Side chains at the interface of a Ten1 minibinder

The starting design is a helical, 75-residue minibinder that sits against Ten1 from Eurotiales, a subunit of the telomere-associated CST complex. All structures here are predicted, and all effects on binding are computed from them rather than measured.

Target sequence: MNGPPPTRLVFISELRTVPHHSKVRFIGCVTHYDVKSGRLGVEHKRRSPSSTKPTTNDDDNTTTTTTTTVLVDIYHVLNAIKADDLEVGAWLNVFGYVRPEAHASLQGQVYVEATMIINAGAIRIGEYEQTVCDVQEIDRSVARPF

Starting binder: GIEKLVEVIIEIFESEKPLTAEDLEKLVDKLGDEKYTLKEFREAQSIVRSQGYKNEKGNEDVDVFISLVLIKNLQ

Predicted structure:
Amino acid sequence: MNGPPPTRLVFISELRTVPHHSKVRFIGCVTHYDVKSGRLGVEHKRRSPSSTKPTTNDDDNTTTTTTTTVLVDIYHVLNAIKADDLEVGAWLNVFGYVRPEAHASLQGQVYVEATMIINAGAIRIGEYEQTVCDVQEIDRSVARPF
Amino acid sequence: GIEKLVEVIIEIFESEKPLTAEDLEKLVDKLGDEKYTLKEFREAQSIVRSQGYKNEKGNEDVDVFISLVLIKNLQ
């Protein structure tokens, strides 16, 4: 047995497609914090070439920007979280488990149970998208040693 | 080369206590301004594993450490 599976670097938009209870990491921007539920809303606006969008007519932006949001439960990391980490607009590196929402009205939705959150500071988010793609490609083509 | 990276990863495995995010950020600072590619991280991980460092705590801490270095490269 090669030990526990490694943490998967994913886009927030991919969280609904990974197996439930998978270990993941991603970067996103805080949109809100719901004190009652203890969940952060975290989003990533992903720019991608538009191959499915019919608009091609002029010098408008030919890329499609998709914004995906996930709720991050911070109960287990409250002792390490700082006020700046909860501020709307903060960029966070989130590590955690993908959990299915239990409520029937939320069927098919997921949230992330965070095990560690690290403020990412002022990152070059455009380069982040390429970084995720590069990591995923390398991890597909080369055995990850652990 | 990746010798410094290997040294820091071994230090992570040799820690007697769980490393906090803050502890790992300090270890990132030990790399200085050196930029490492993902392939270099995978090579360093392989070297460390070949020296017998395989425990689950160390593996988890190294995952966080690598993420922090990659984020630093984006700042």

The binder's fourth helix supplies most of the interface, crossing the target's strands around Arg25, Asn93 and Phe95 and ending beside target Arg124 and Tyr128. Its third helix meets target Val135, Ile138 and Asp139, and several binder side chains surround the target's last residue, Phe146. Each design below mutates the best design so far, initially this one.

Once p.Asp63Leu is made, the binder is expected to grip Ten1 more loosely than the start does. Binder Asp63 hydrogen bonds to target Thr7 and forms a salt bridge with target Arg144. Leucine can do neither, which may explain the drop, although the variant cannot be placed reliably.

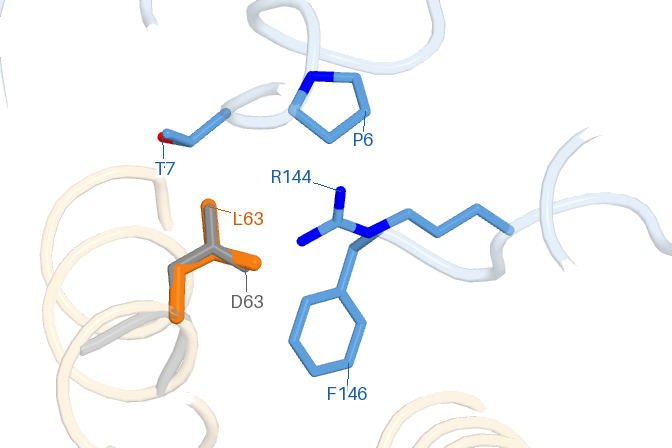
p.Asp63Leu laid onto the earlier pose, with the old side chain gray, the new one orange, and target Thr7, Arg144 and Phe146 blue. Here and below, any dashes link polar atoms that lie close in one sampled model; the text counts only contacts that most of the models share.

The p.Phe13Tyr/p.Leu74Arg variant is predicted to associate far less readily than the start. Binder Phe13 ordinarily touches target Phe146, while Leu74 rests against target Glu127 and Tyr128. The new arrangement is uncertain. A positive charge beside target Arg124 could be unfavorable, but either mutation may be responsible.

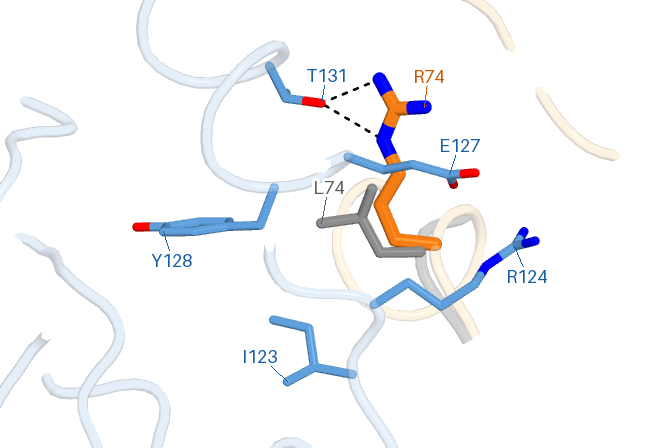
p.Leu74Arg beside target Arg124, Glu127 and Tyr128.

Modelled binding by p.Asp63Trp/p.Ser67Leu resembles that of the start. The tryptophan hydrogen bonds to target Thr7's backbone and covers Val135, Arg144 and Pro145, while the leucine meets target Leu9 and Arg25. The binder shifts, gaining packing elsewhere but losing the salt bridge from its Arg42 to target Asp139. These effects may cancel, and neither mutation is kept.

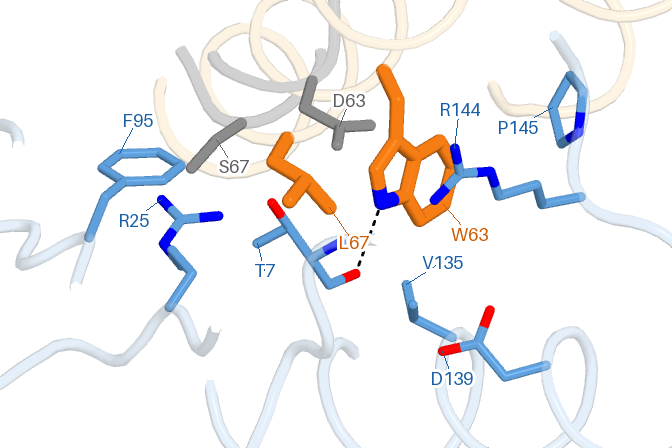
p.Asp63Trp/p.Ser67Leu with target Thr7, Arg25, Val135 and Arg144.

With p.Ile71Val/p.Leu74Trp, predicted binding ends up worse. Binder Ile71 fits against target Ile27, Asn93 and Ala120. Valine may underfill that space, or tryptophan may crowd the site at position 74, but there is no dependable structure to tell which.

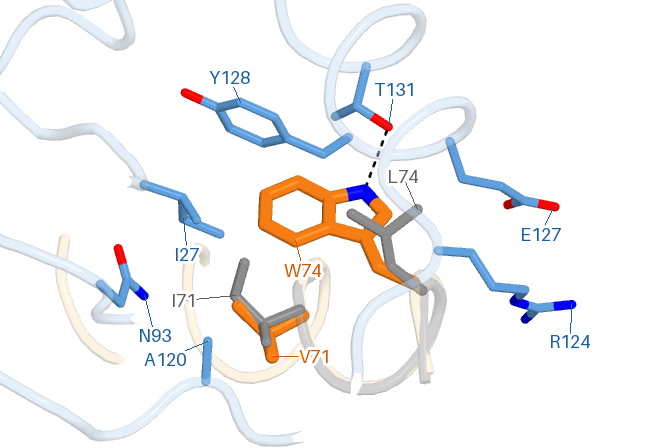
p.Ile71Val/p.Leu74Trp among target Ile27, Asn93, Ala120 and Tyr128.

p.Val64Asn yields a binder expected to grip more firmly than the start. Valine touches target Phe95 and Met116, whereas asparagine keeps only Phe95. Binder Leu24 picks up Met116 and binder Ile71 reaches target Tyr128, though binder Ser67 loses its hydrogen bond to target Asn93. The local contacts do not readily explain the gain. The mutation is carried forward.

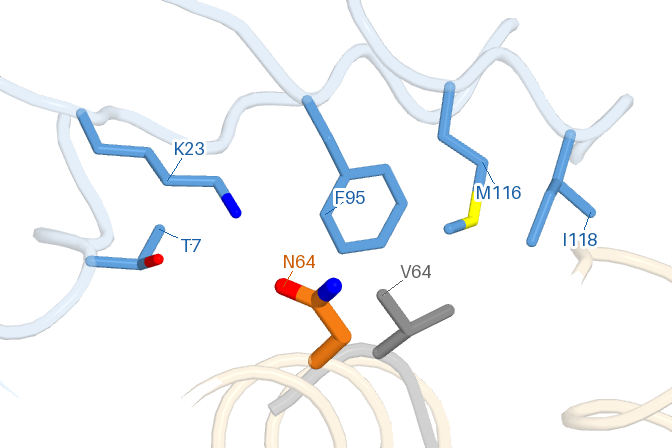
p.Val64Asn near target Phe95 and Met116.

p.Leu38Ile/p.Ser67Asp is predicted to be highly beneficial relative to the best design so far. Isoleucine keeps leucine's contacts with target Val135 and Ile138. Aspartate adds a salt bridge to target Arg25, hydrogen bonds to Asn93 and lies against Phe95. Pairing an acid with that arginine plausibly helps, though this comparison cannot divide the credit. Both mutations are kept.

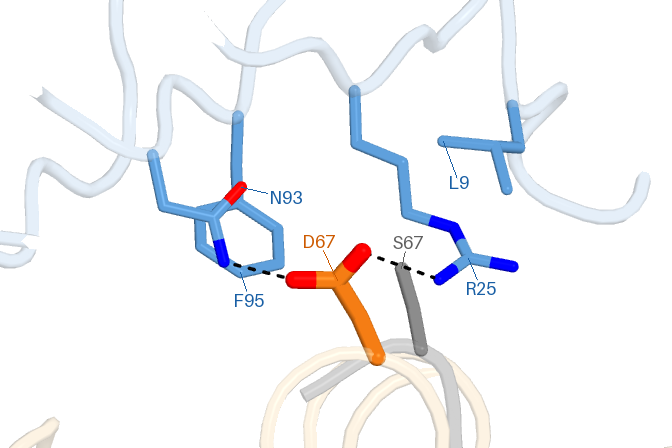
p.Ser67Asp with target Arg25, Asn93 and Phe95.

Once p.Gln45Phe/p.Leu70Glu is introduced, the modelled grip is far looser. Binder Gln45 hydrogen bonds to target Phe146's backbone, and Leu70 leans on target Thr131. Phenylalanine's side chain cannot make that bond, and glutamate puts charge into a packing contact. Either could hurt, but the variant's placement is unresolved.

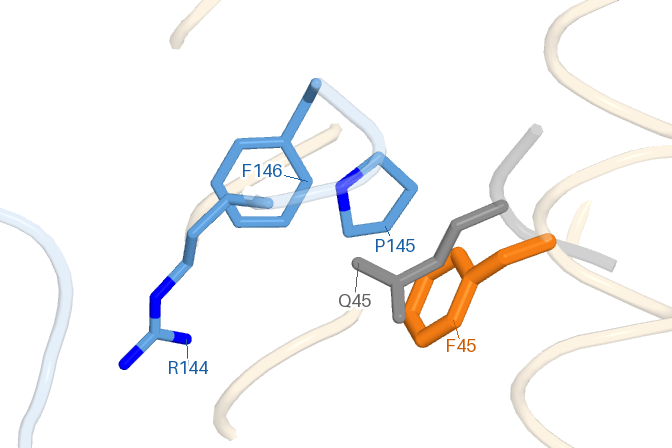
p.Gln45Phe beside target Arg144, Pro145 and Phe146.

The p.Glu25Gln/p.Ile71Gln variant is computed to associate less readily than the best design so far. Binder position 25 loses only a glancing contact with target Ile118. Position 71 trades target Ile27, Ile123 and Tyr128 for contact with Ala120 and a hydrogen bond to Asn93. The polar bond may not repay the lost hydrophobic packing.

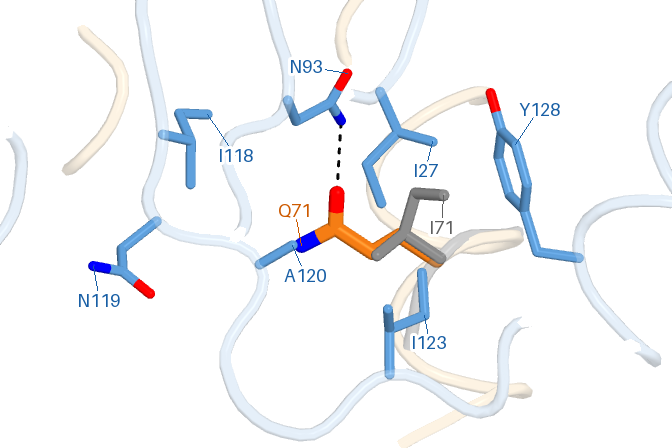
p.Ile71Gln among target Ile27, Asn93, Ile123 and Tyr128.

Predicted binding by p.Arg42Glu/p.Asn73Ser falls far behind. Binder position 73 keeps its backbone hydrogen bond to target Arg124, but position 42 loses its salt bridge to target Asp139 and merely grazes Ile138. Some contacts with target Pro145 and Phe146 also disappear. Repulsion between the new glutamate and Asp139 is a plausible cause, though not an isolated one.

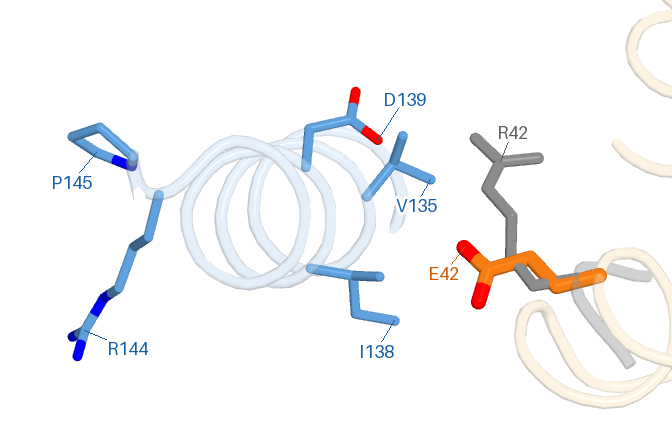
p.Arg42Glu near target Ile138, Asp139 and Arg144.

As for p.Gln45Arg/p.Leu74Lys, the binder is predicted to bind far worse. The mutations replace the glutamine bonded to target Phe146 and the leucine nestled against target Ile123, Glu127 and Tyr128. No trustworthy pose emerges, but both add positive charge near target arginines, Arg144 and Arg124, which may repel them.

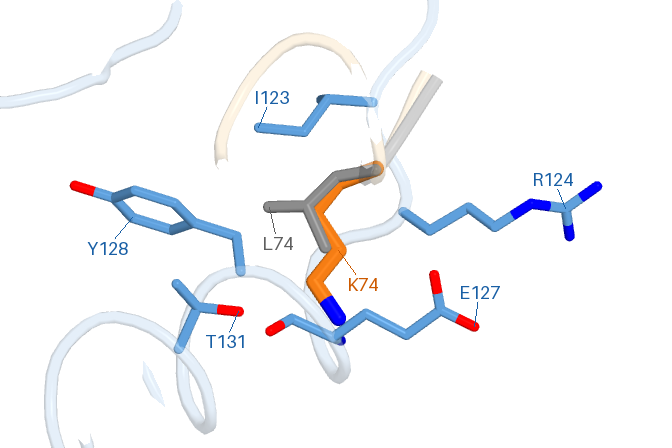
p.Leu74Lys beside target Ile123, Arg124 and Tyr128.

p.Phe13Trp/p.Asp63Ser yields a binder with a much weaker computed grip. Tryptophan still touches target Phe146. Serine reduces the salt bridge with target Arg144 to a hydrogen bond and lets go of Thr7, while binder Asp67 loses target Arg25, Asn93 and Phe95. Together, the mutations appear to unsettle the central polar network.

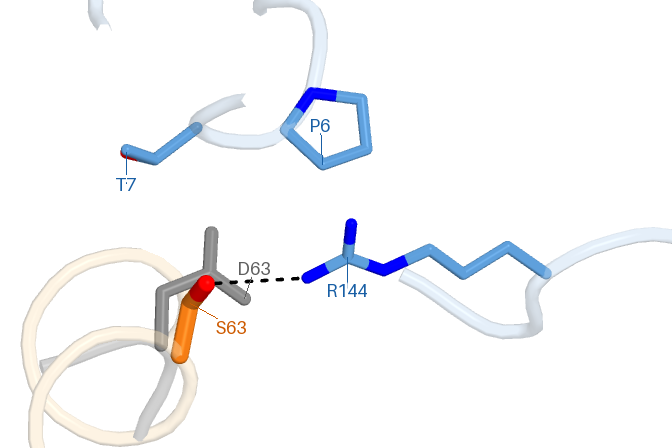
p.Asp63Ser with target Pro6, Thr7 and Arg144.

p.Asp63Trp alone is expected to be very detrimental to binding. It removes the acid linking target Thr7 and Arg144 and leaves the pose in doubt. The earlier tolerance of this tryptophan may have depended on the different neighbors in that binder, including Leu67, and on its shifted pose.

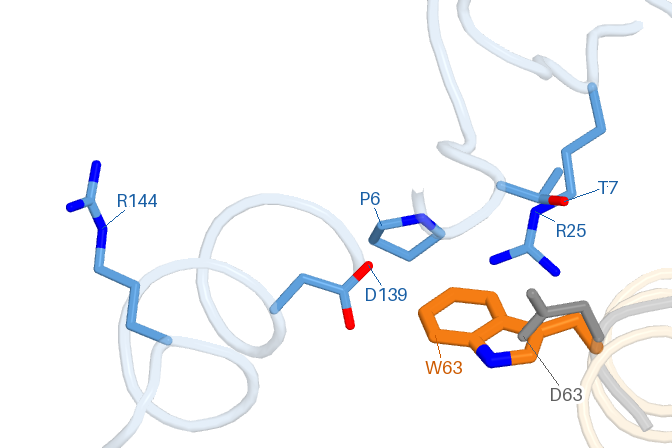
p.Asp63Trp with target Thr7, Arg25 and Arg144.

Once p.Gln45Phe/p.Val62Leu is made, the binder is predicted to hold on far more loosely. Phenylalanine still meets target Phe146 but gives up the backbone hydrogen bond and the Pro145 contact. Leucine only brushes Phe146, where valine sat against it. Binder Arg42 also loses its bridge to target Asp139, suggesting that the disturbance spreads.

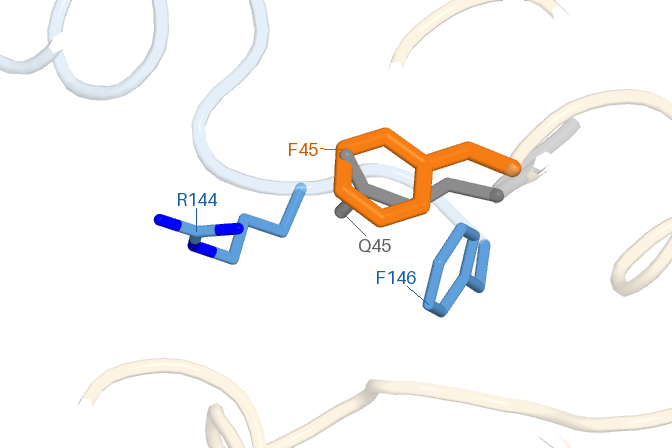
p.Gln45Phe near target Arg144 and Phe146, with the old binder laid onto the new pose.

The p.Ile66Glu variant is predicted to associate more readily than the best design so far. Binder Ile66 has no consistent contact with Ten1, but glutamate forms salt bridges to both target Arg25 and Arg144. Alongside binder Asp63 and Asp67, it seems to complement this positive patch, and it is carried forward.

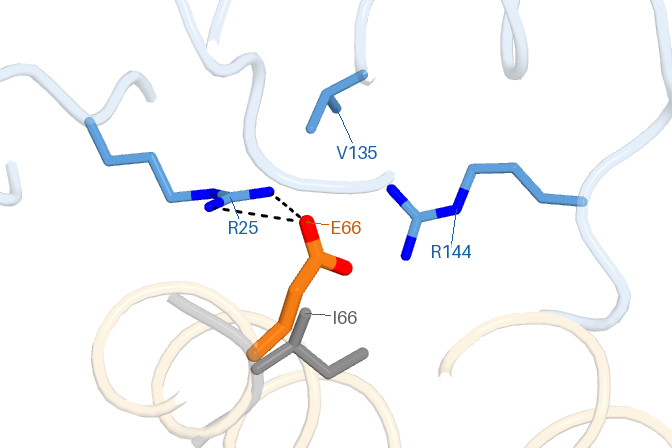
p.Ile66Glu with target Arg25, Val135 and Arg144.

Modelled binding by p.Lys39Leu/p.Leu74Tyr surpasses that of the best design so far. Leucine settles against target Ile138, which lysine hardly reaches. Tyrosine preserves the backbone hydrogen bond with target Arg124 and the contacts with Glu127 and Tyr128, then adds packing and a hydrogen bond to Thr131. Either could contribute, and both are kept.

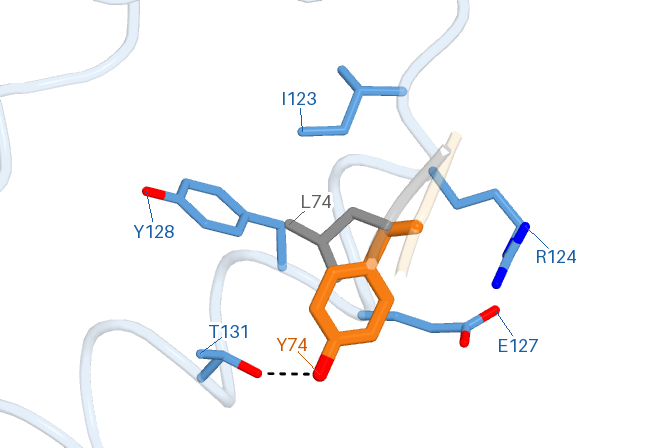
p.Leu74Tyr beside target Arg124, Glu127, Tyr128 and Thr131.

With p.Glu56Tyr, computed binding ends up far worse. Binder Glu56 lies against target Pro4, whereas tyrosine finds no lasting partner and the binder adopts a different pose. That small lost contact does not by itself explain so large a change.

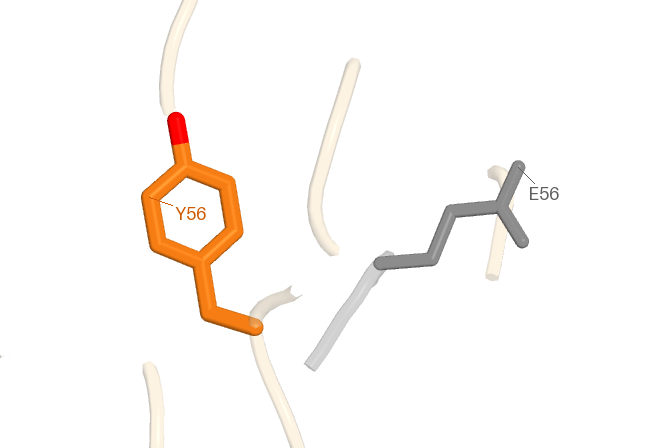
p.Glu56Tyr with the old binder laid onto the new pose and no target residue close enough to draw.

p.Glu66Phe yields a binder expected to grip far less firmly. Phenylalanine touches target Val135 but surrenders the salt bridges to Arg25 and Arg144. Although binder Asp63 now pairs with Arg25, the result supports the idea that position 66 benefits from negative charge more than from hydrophobic bulk.

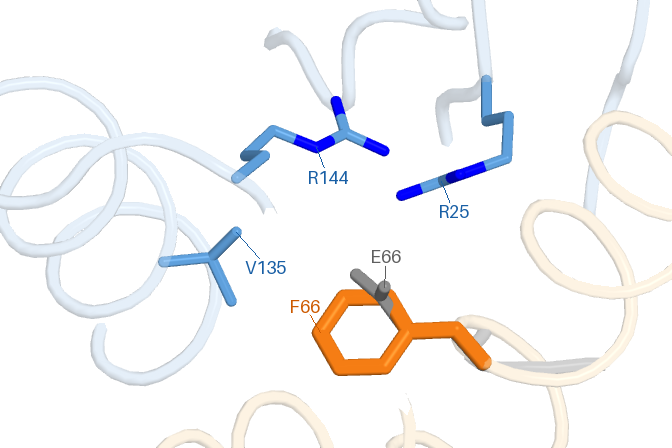
p.Glu66Phe with target Arg25, Val135 and Arg144.

p.Ile38Leu, which restores the starting residue, is predicted to be detrimental to binding. Both isomers touch target Val135 and Ile138, but with leucine, binder Glu60 loses its salt bridge to target Lys23 and binder Leu70 leaves target Thr131. Isoleucine's branching may subtly affect how the helices sit, and Ile38 stays.

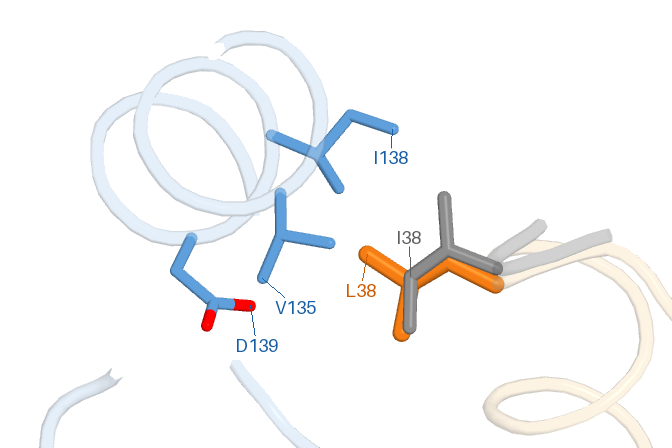
p.Ile38Leu beside target Val135, Ile138 and Asp139.

Once p.Tyr74Leu is made, the modelled grip is looser than in the best design so far. Leucine keeps the backbone bond with target Arg124 and touches Ile123, Glu127 and Tyr128, but loses Thr131. This reversal isolates a contribution from tyrosine, probably through its reach and its hydroxyl group.

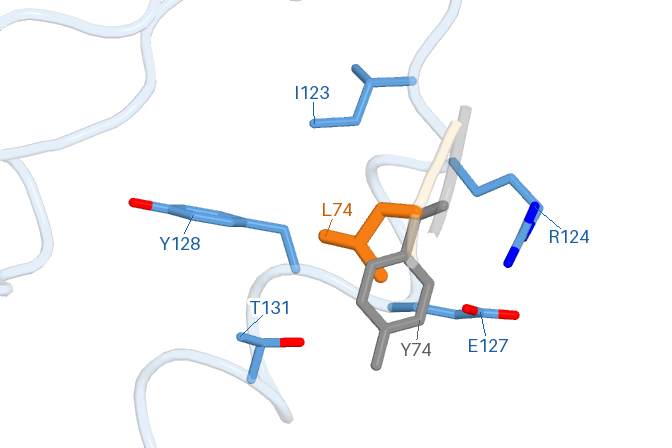
p.Tyr74Leu beside target Ile123, Arg124, Tyr128 and Thr131.

The best design overall carries p.Leu38Ile/p.Lys39Leu/p.Val64Asn/p.Ile66Glu/p.Ser67Asp/p.Leu74Tyr. It is predicted to bind far better than the start, and its interface is modelled with confidence.

Final binder: GIEKLVEVIIEIFESEKPLTAEDLEKLVDKLGDEKYTILEFREAQSIVRSQGYKNEKGNEDVDNFEDLVLIKNYQ

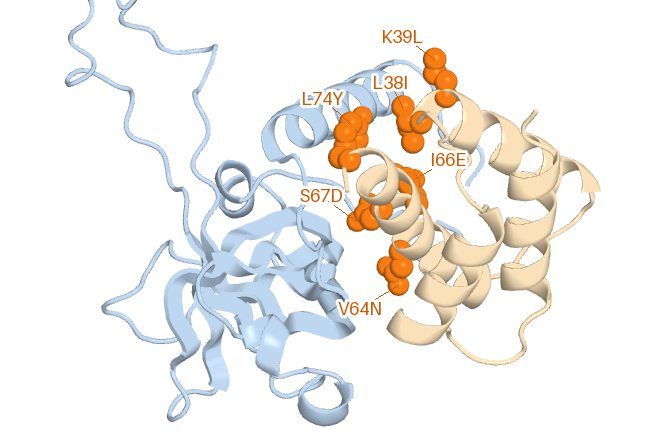
The whole final complex, with Ten1 pale blue, the binder pale orange and side chains that differ from the start as orange spheres.

The predictions favor a binder with an acidic center facing target Arg25 and Arg144, supplied by Asp63, Glu66 and Asp67. Nearby, they favor keeping binder Arg42 positive, opposite target Asp139. Asparagine is preferred to valine at binder position 64, beside target Phe95, for reasons that remain unclear.

Around that center, they favor closely fitted hydrophobic side chains: binder Ile38 and Leu39 against target Ile138, and binder Ile71 against target Ile123 and Tyr128. Binder position 74 does best as a tyrosine that both packs and hydrogen bonds to target Thr131. Binder Phe13, Gln45 and Val62 are best left around target Phe146, although the evidence for them, as for positions 39, 42, 67 and 71, comes only from paired mutations.

The predictions argue against removing the central acids, reversing the charge at binder position 42, putting positive side chains at 45 or 74, and replacing Glu56 with tyrosine. Extra bulk is no dependable route to tighter predicted binding on this surface, which appears to reward matched charges and a close fit.